Engineer: The target is the Bacillus chromosome partitioning protein ParB: MNSFFIDIFKVQPSQLFLNNDKIMRLQQTFSPPVFALHTPLPIKQLDDKIIFTDGHTRAYLYWQANIKEIPVYWDDDPLHYDLYKLCVDWCLTEQVFHIGHLQHRILPHSQYETQWIKRCRDAEKSLTNYTLF

The starting minibinder has 77 residues: MRNERLQRELLKTLDELAKAYGSDEEEIVAALFVVEDGVPTNAQFEEIVEVIEEKYRKLGLDPEPVVKRLREVKKSQ

A model of the two together, with the target as the first chain:
Amino acid sequence: MNSFFIDIFKVQPSQLFLNNDKIMRLQQTFSPPVFALHTPLPIKQLDDKIIFTDGHTRAYLYWQANIKEIPVYWDDDPLHYDLYKLCVDWCLTEQVFHIGHLQHRILPHSQYETQWIKRCRDAEKSLTNYTLF
Amino acid sequence: MRNERLQRELLKTLDELAKAYGSDEEEIVAALFVVEDGVPTNAQFEEIVEVIEEKYRKLGLDPEPVVKRLREVKKSQ
């Protein structure tokens, strides 16, 4: 896995909410200098944008700690193009352009499951094109 | 969507290792940090399996049964 550093504000989120229970659990062990060296975040090219494909909670912790250059790597897993495009479009519609814009979208676990996870599963079931990127 | 069952099985395995080694074992803490945040990518999964294998062997335990189960869970999606 080849990692590098990127400006945190240049990466587009692909998730509209954060789970508060995950934030609180990860804050207990988060150490930005150490984790900056050992836990890079997955990014991918989606059309004209660089997006996070996962790790939004870790990205949020970097942002909260004022770490502007974050460790990332190119996620080469095949992922569902139409689903990620839809999730990014939701973010753009709600003016979520970088991880810091999720600061007011932190939900308790049960609401995260119903308002985000279920929303994504329902949307995926209604998609008819299964192109991978 | 990534395989959420894989996340749960990895957390179970890594939590057991953390208890055996103590909560400050750097490689176990790093793996937990990744898996608690979401389902690991294929690249991260292979790195986490290497950590699991090494830590099991240092405890005098055979890692093969647990690694086989994790790979089966990964394929079940």
């Amino acid at each position: 896995m080849n990692s590098f550093f990127i400006d945190i504000f240049k990466v587009q989120p692909s998730q509209l909410f954060l789970n508060n229970d995950k934030i609180m659990r990860l804050q207990q062990t988060f150490s930005p200098p150490v984790f900056a060296l050992h836990t890079p975040l997955p990014i991918k090219q989606l059309d004209d944008k660089i997006i996070f494909t996962d790790g939004h909670t870790r990205a949020y912790l970097y942002w909260q700690a004022n770490i502007k250059e974050i460790p990332v790597y190119w996620d080469d897993d095949p992922l569902h193009y139409d689903l990620y495009k839809l999730c990014v479009d939701w973010c753009l519609t709600e003016q979520v352009f970088h991880i810091g814009h999720l600061q007011h979208r932190i939900l308790p676990h049960s609401q995260y499951e119903t308002q985000w996870i279920k929303r994504c599963r329902d949307a995926e079931k209604s998609l008819t094109n299964y192109t991978l990127f | 969507m990534r395989n959420e069952r894989l996340q749960r099985e990895l957390l179970k395995t890594l939590d057991e290792l953390a208890k055996a080694y103590g909560s400050d074992e750097e490689e176990i803490v790093a793996a937990l940090f990744v898996v608690e945040d979401g389902v690991p990518t294929n690249a991260q999964f292979e790195e986490i399996v290497e950590v699991i294998e090494e830590k099991y062997r240092k405890l005098g335990l055979d890692p093969e049964p647990v690694v086989k189960r994790l790979r089966e869970v990964k394929k079940s999606q």

Where does it sit?

Analyst: All structures and binding outcomes here are computed predictions, with no experimental measurement behind them. The binder's second helix lies across a hydrophobic patch around target L26, F30 and F35, bordered by basic K22, R25 and R58. Its third helix begins near target Y73 and D77, and its N-terminus reaches toward target L83 and R121.

Engineer: What does D15V/A30D/V34F do? In helix 1, D15 grazes target R25. In helix 2, A30 skims target F35 and T39, and V34 rests against T39.

Analyst: It is predicted to impair binding. The variant has no reliable placement, so its contacts are unknown. Added charge and bulk may fit poorly beside the hydrophobic patch.

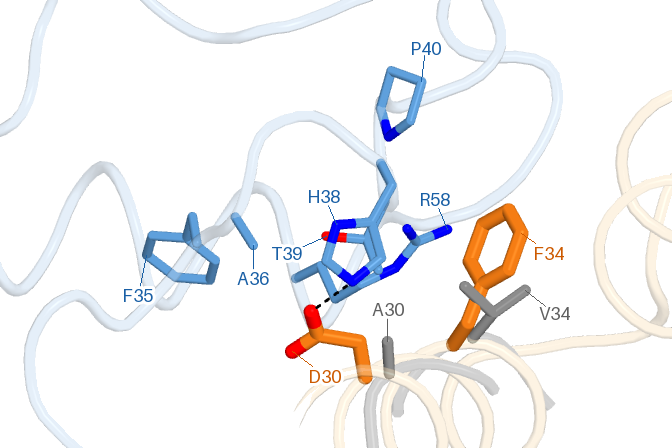
V34F and A30D near target F35 and T39, with old side chains gray, new ones orange and target residues blue. Here and below, any dashes link polar atoms that lie close in one sampled model; the text follows the consensus of the predictions, so the two can differ.

Engineer: And M1N? The binder's first residue leans on target L83.

Analyst: Predicted affinity falls sharply, leaving the pose uncertain. Polar asparagine is probably a poorer partner for leucine than methionine is.

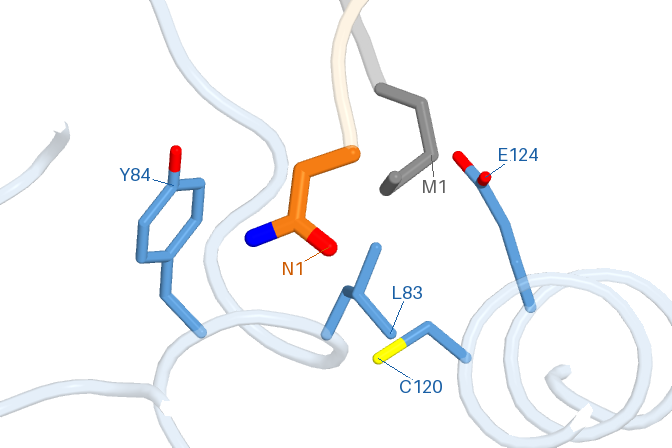
M1N near target L83 and Y84.

Engineer: E36, in helix 2, lies against target R25 in a salt bridge. What about E36R?

Analyst: A large predicted loss. No dependable contacts emerge, but reversing the charge plausibly turns attraction into repulsion.

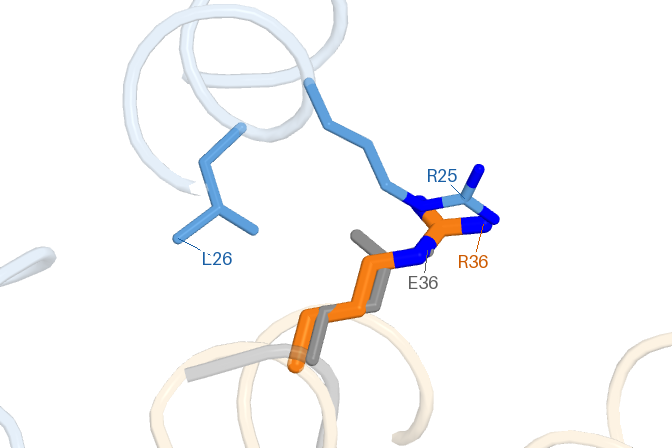
E36R overlaid on the parent's pose, beside target R25 and L26.

Engineer: Consider E4A/D37N/V39M. E4, in helix 1, pairs with target R121, and loop residue V39 brushes target D54. D37, in helix 2, forms a salt bridge with target R58 and hydrogen bonds to the T57 and R58 backbone.

Analyst: Predicted binding is much weaker, and the placement is unresolved. Neutralizing both acids may cost their salt bridges, though no mutation is isolated.

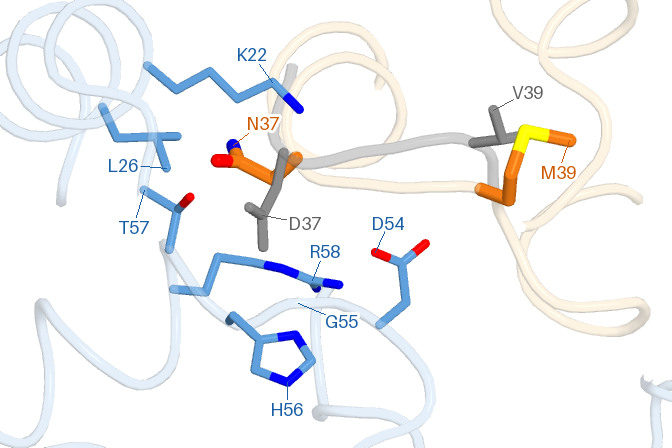
D37N and V39M near target D54, T57 and R58.

Engineer: How about E36N/T41E/Q44N? E36 pairs with target R25. Loop residue T41 touches target P42 and D75, Q44 in helix 3 touches target M1, and both hydrogen bond to target Y73.

Analyst: The set is predicted to impair binding severely. With no trustworthy pose, I can only suggest that the charge pair and the bonds to tyrosine suffer.

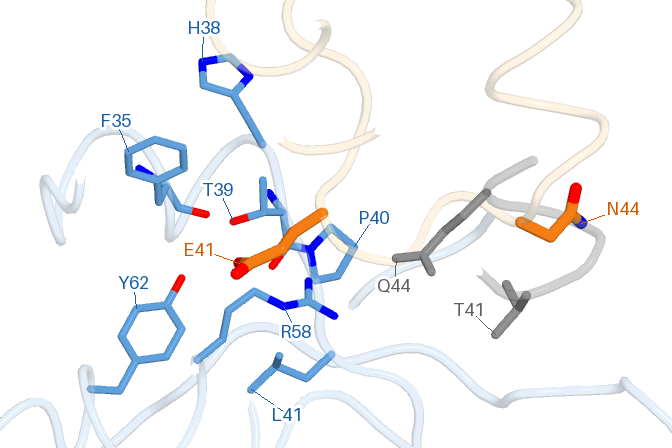
Q44N and T41E on the parent's pose, with target T39, P40 and R58.

Engineer: M1L/R2T/V34A? M1 contacts target L83, neighboring R2 forms salt bridges with target D75 and D77, and V34 meets target T39.

Analyst: Predicted affinity drops steeply. The new contacts are unclear; lost charge pairing and reduced packing could both contribute.

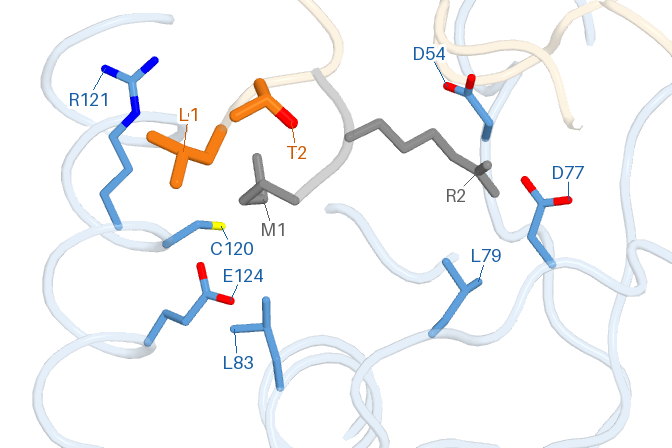
R2T and M1L on the parent's pose, near target D77 and L83.

Engineer: M1R/E26P/E36G changes the residues touching target L83 and R25, plus E26 in helix 2, which hydrogen bonds to target H38. What happens?

Analyst: There is a large predicted loss, without a settled pose. Proline and glycine both tend to destabilize helices, so helix 2 itself may suffer.

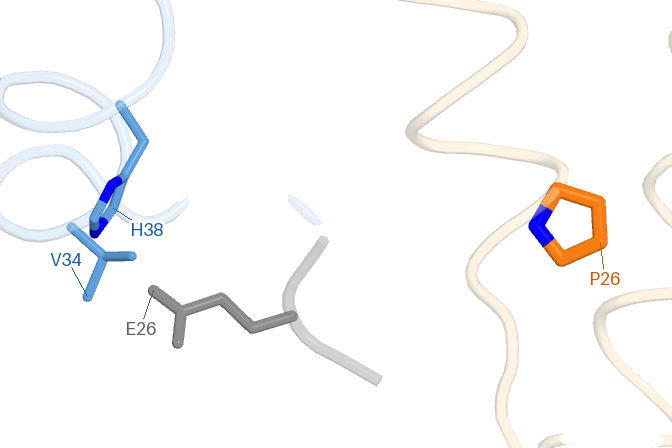
E26P on the parent's pose, beside target V34 and H38.

Engineer: What of M1L/E36D/T41V? The old residues touch target L83, R25 and Y73, respectively.

Analyst: Predicted affinity falls a long way, and the arrangement is uncertain. Aspartate keeps the charge with less reach, and valine lacks threonine's hydroxyl, but any of the three mutations could be responsible.

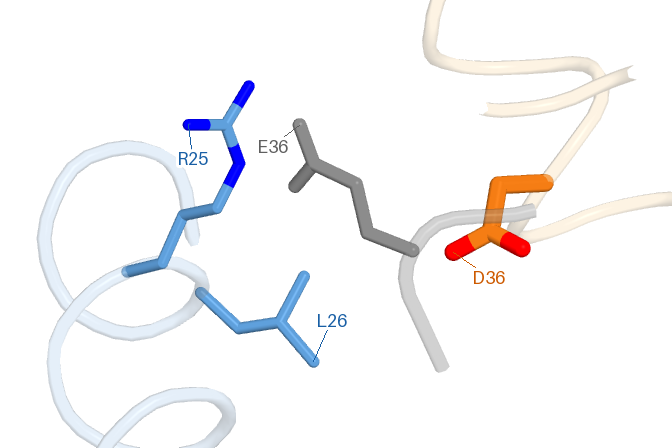
E36D on the parent's pose, beside target R25 and L26.

Engineer: And E4H/F33Y/E47R? E4 pairs with target R121, and E47 in helix 3 touches target M1. F33, in helix 2, nestles among target L26, F30, F35, T39, R58 and L61.

Analyst: This is predicted to weaken binding greatly. No reliable pose shows why. Burying a tyrosine hydroxyl in that largely hydrophobic pocket could be costly, as could the charge changes.

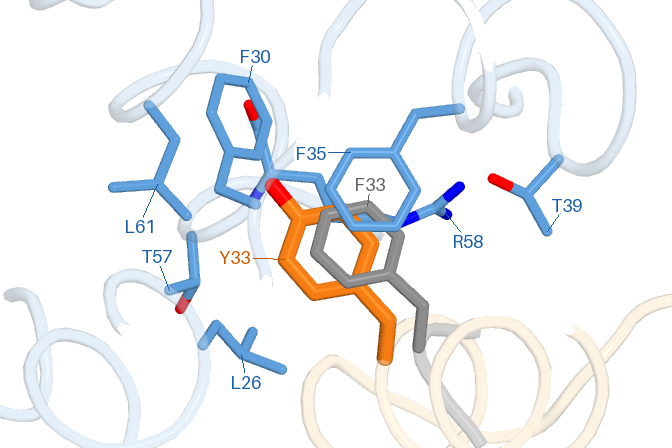
F33Y among target L26, F30, F35 and L61.

Engineer: What does E36L do at the salt bridge with target R25?

Analyst: It brings a heavy predicted loss, with contacts undetermined. Since neutral leucine suffers as arginine does, losing the acid seems sufficient, even without repulsion.

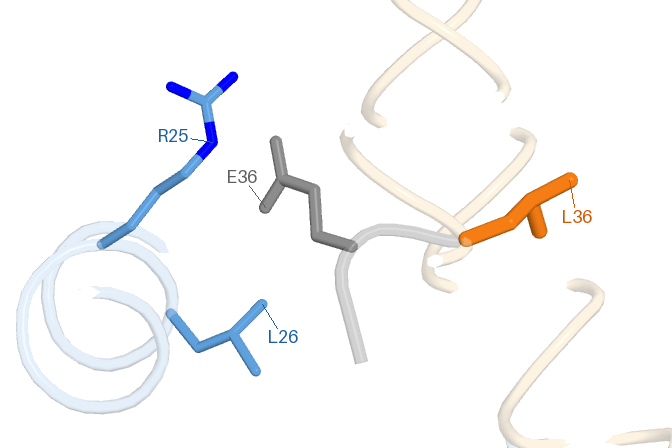
E36L on the parent's pose, beside target R25 and L26.

Engineer: Take V29Q/V34A/T41E. The helix 2 valines rest on target F35 and T39, while T41 contacts target P42, Y73 and D75.

Analyst: Modelled binding is far weaker, and no placement is convincing. Hydrophobic packing may shrink, and the glutamate may be repelled by target D75 and D77.

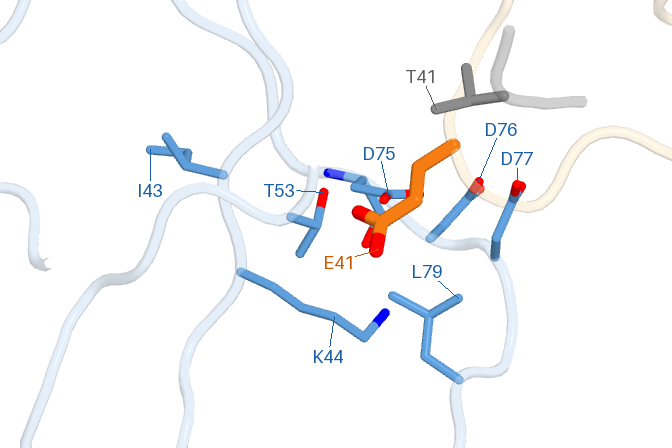
T41E on the parent's pose, near target D75, D76 and D77.

Engineer: D37L alone? Besides its bonds to target T57 and R58, D37 fits against target L26 and G55.

Analyst: Predicted affinity plunges. The pose is unresolved, but leucine's side chain can neither accept hydrogen bonds nor pair with arginine, which likely explains the loss.

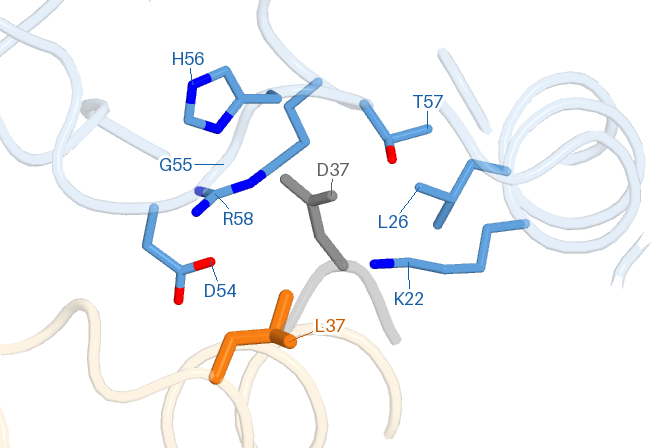
D37L on the parent's pose, near target G55, T57 and R58.

Engineer: How does F33I/D37H/Q44L fare? F33 fills the hydrophobic pocket, D37 engages target T57 and R58, and Q44 bonds to target Y73.

Analyst: The predicted loss is large, and the contacts cannot be read. Pocket filling and polar bonding may both deteriorate.

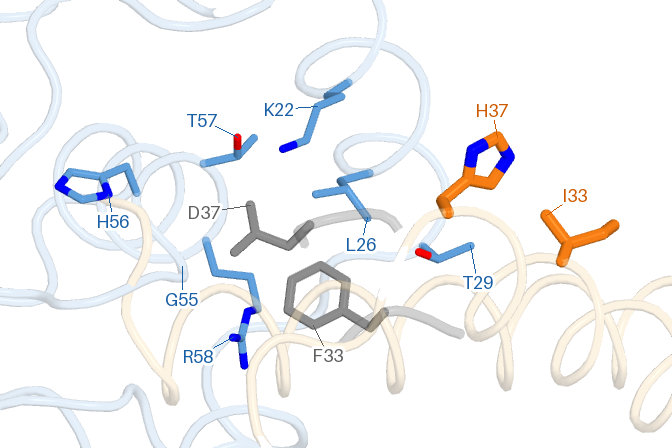
D37H and F33I on the parent's pose, near target L26, T57 and R58.

Engineer: And R2K/D37S/G38H? R2 pairs with target D75 and D77, D37 with target R58, and loop residue G38 just reaches target D54.

Analyst: Together they are predicted to impair binding strongly, with no clear pose. Serine lacks aspartate's charge, and histidine might crowd the turn after helix 2.

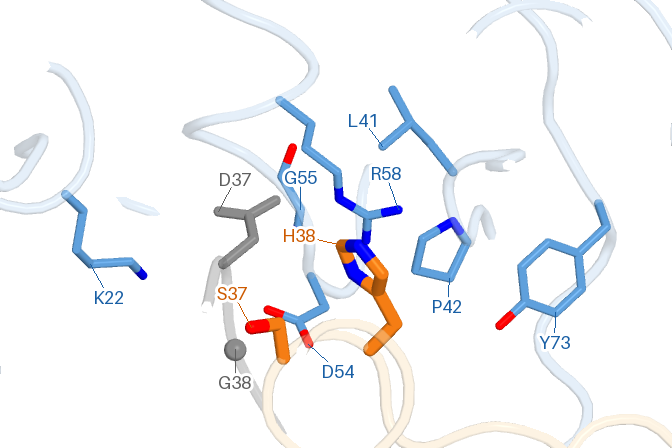
D37S and G38H on the parent's pose, near target K22, D54 and R58.

Engineer: E4Q changes the partner of target R121. What follows?

Analyst: A steep fall in predicted affinity. The placement is unreliable, but glutamine is about the same size as glutamate, which suggests that charge matters here.

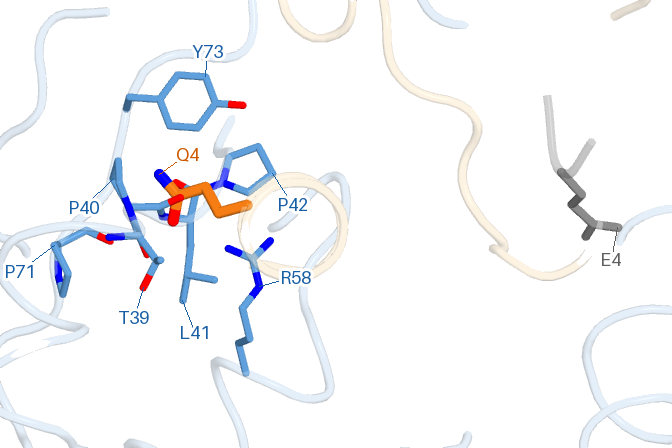
E4Q on the parent's pose, with target P42, R58 and Y73.

Engineer: E4G/E36P/G38M? The acids pair with target R121 and R25, and G38 lightly touches target D54.

Analyst: Expected binding is much poorer, with no interpretable interface. That fits the single mutations at binder positions 4 and 36, and proline may also distort helix 2.

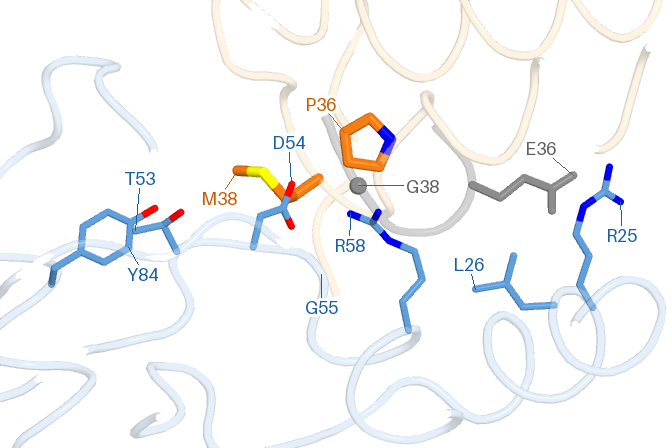
E36P and G38M on the parent's pose, near target R25 and D54.

Engineer: What about Q44E? Q44 lies against target M1 and Y73, hydrogen bonding to the tyrosine.

Analyst: Predicted affinity rises sharply, and this variant becomes the parent. E44 keeps the packing and hydrogen bond with Y73 and adds a salt bridge to target R58, the likely source of the gain. Elsewhere, binder E26 now meets target V34, and A30 settles against target F35 and H38. Binder R2 loses its bridges to target D75 and D77, and F33 loses contact with target T39.

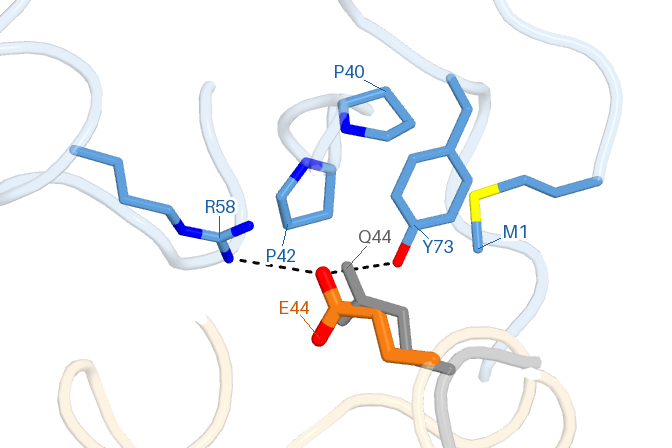
Q44E near target R58 and Y73.

Engineer: On that parent, what does Y56A do? Y56, in helix 3, makes no consistent contact with the target.

Analyst: It gives a large predicted loss and an uncertain pose. Interface contacts do not explain this; the tyrosine may support the binder's own fold.

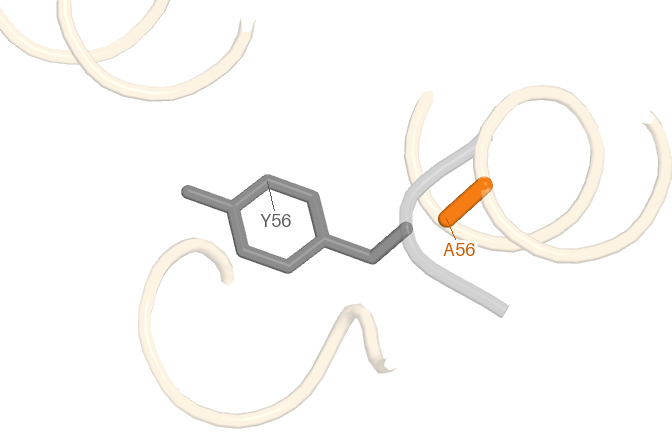
Y56A on the parent's pose, with no target residue close enough to draw.

Engineer: And E27L/V29K/V39T? In helix 2, E27 rests on target H38 and V29 on target F35, while V39 grazes target D54.

Analyst: The combination is predicted to improve binding and is carried forward with Q44E. L27 still rests on H38, K29 only brushes F35, and T39 remains marginal near D54. Binder R2 gains a salt bridge with target E113 and packing against I117, though it approaches the like-charged R121. Binder D37 loses a hydrogen bond to target T57. Leucine may suit the histidine ring better, or the shifted N-terminus may help, but no single mutation can be credited.

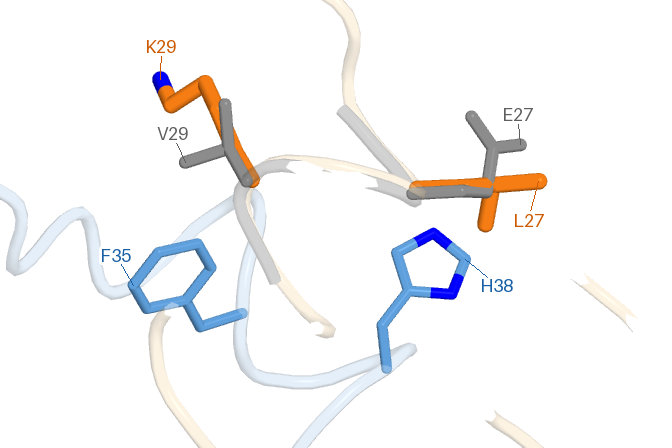
E27L and V29K near target F35 and H38.

Engineer: Which design is best overall?

Analyst: The one carrying E27L/V29K/V39T/Q44E, with a confidently modelled interface and far better predicted binding than the start: MRNERLQRELLKTLDELAKAYGSDEELIKAALFVVEDGTPTNAEFEEIVEVIEEKYRKLGLDPEPVVKRLREVKKSQ

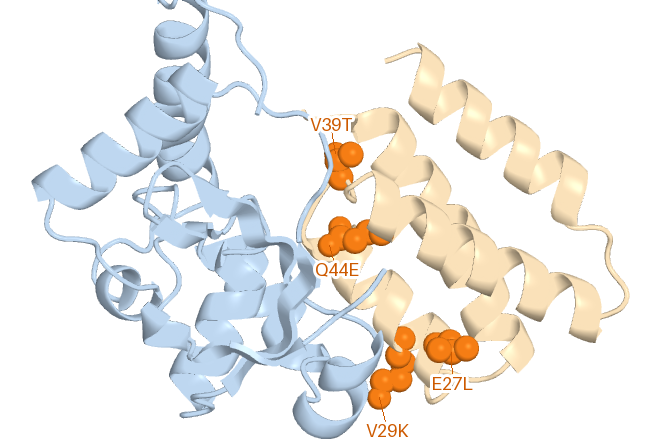
The final complex, with the target pale blue, the binder pale orange and side chains that differ from the start as orange spheres.

Engineer: So what does this target want from a binder?

Analyst: The predictions favor a hydrophobic anchor with acids nearby. Binder F33 fills the pocket lined by target L26, F30, F35 and L61, although no variant changes it alone. D37 pairs with target K22 and R58, and a glutamate at binder position 44 reaches both R58 and Y73, giving the clearest predicted gain.

Around that center, nonpolar binder L27, A30 and V34 cover the target's F35, H38 and T39 surface. Small polar side chains at binder positions 41 and 42 hydrogen bond to target Y73 and D77.

The predictions also favor keeping binder M1, E4, E36 and Y56. None has a steady contact in the final interface, yet single mutations at each bring large predicted losses in earlier parents. They argue against removing the acids at binder positions 4, 36 and 37 and, more tentatively because those mutations come in combinations, against putting proline or glycine in helix 2 or an acid at position 30 or 41.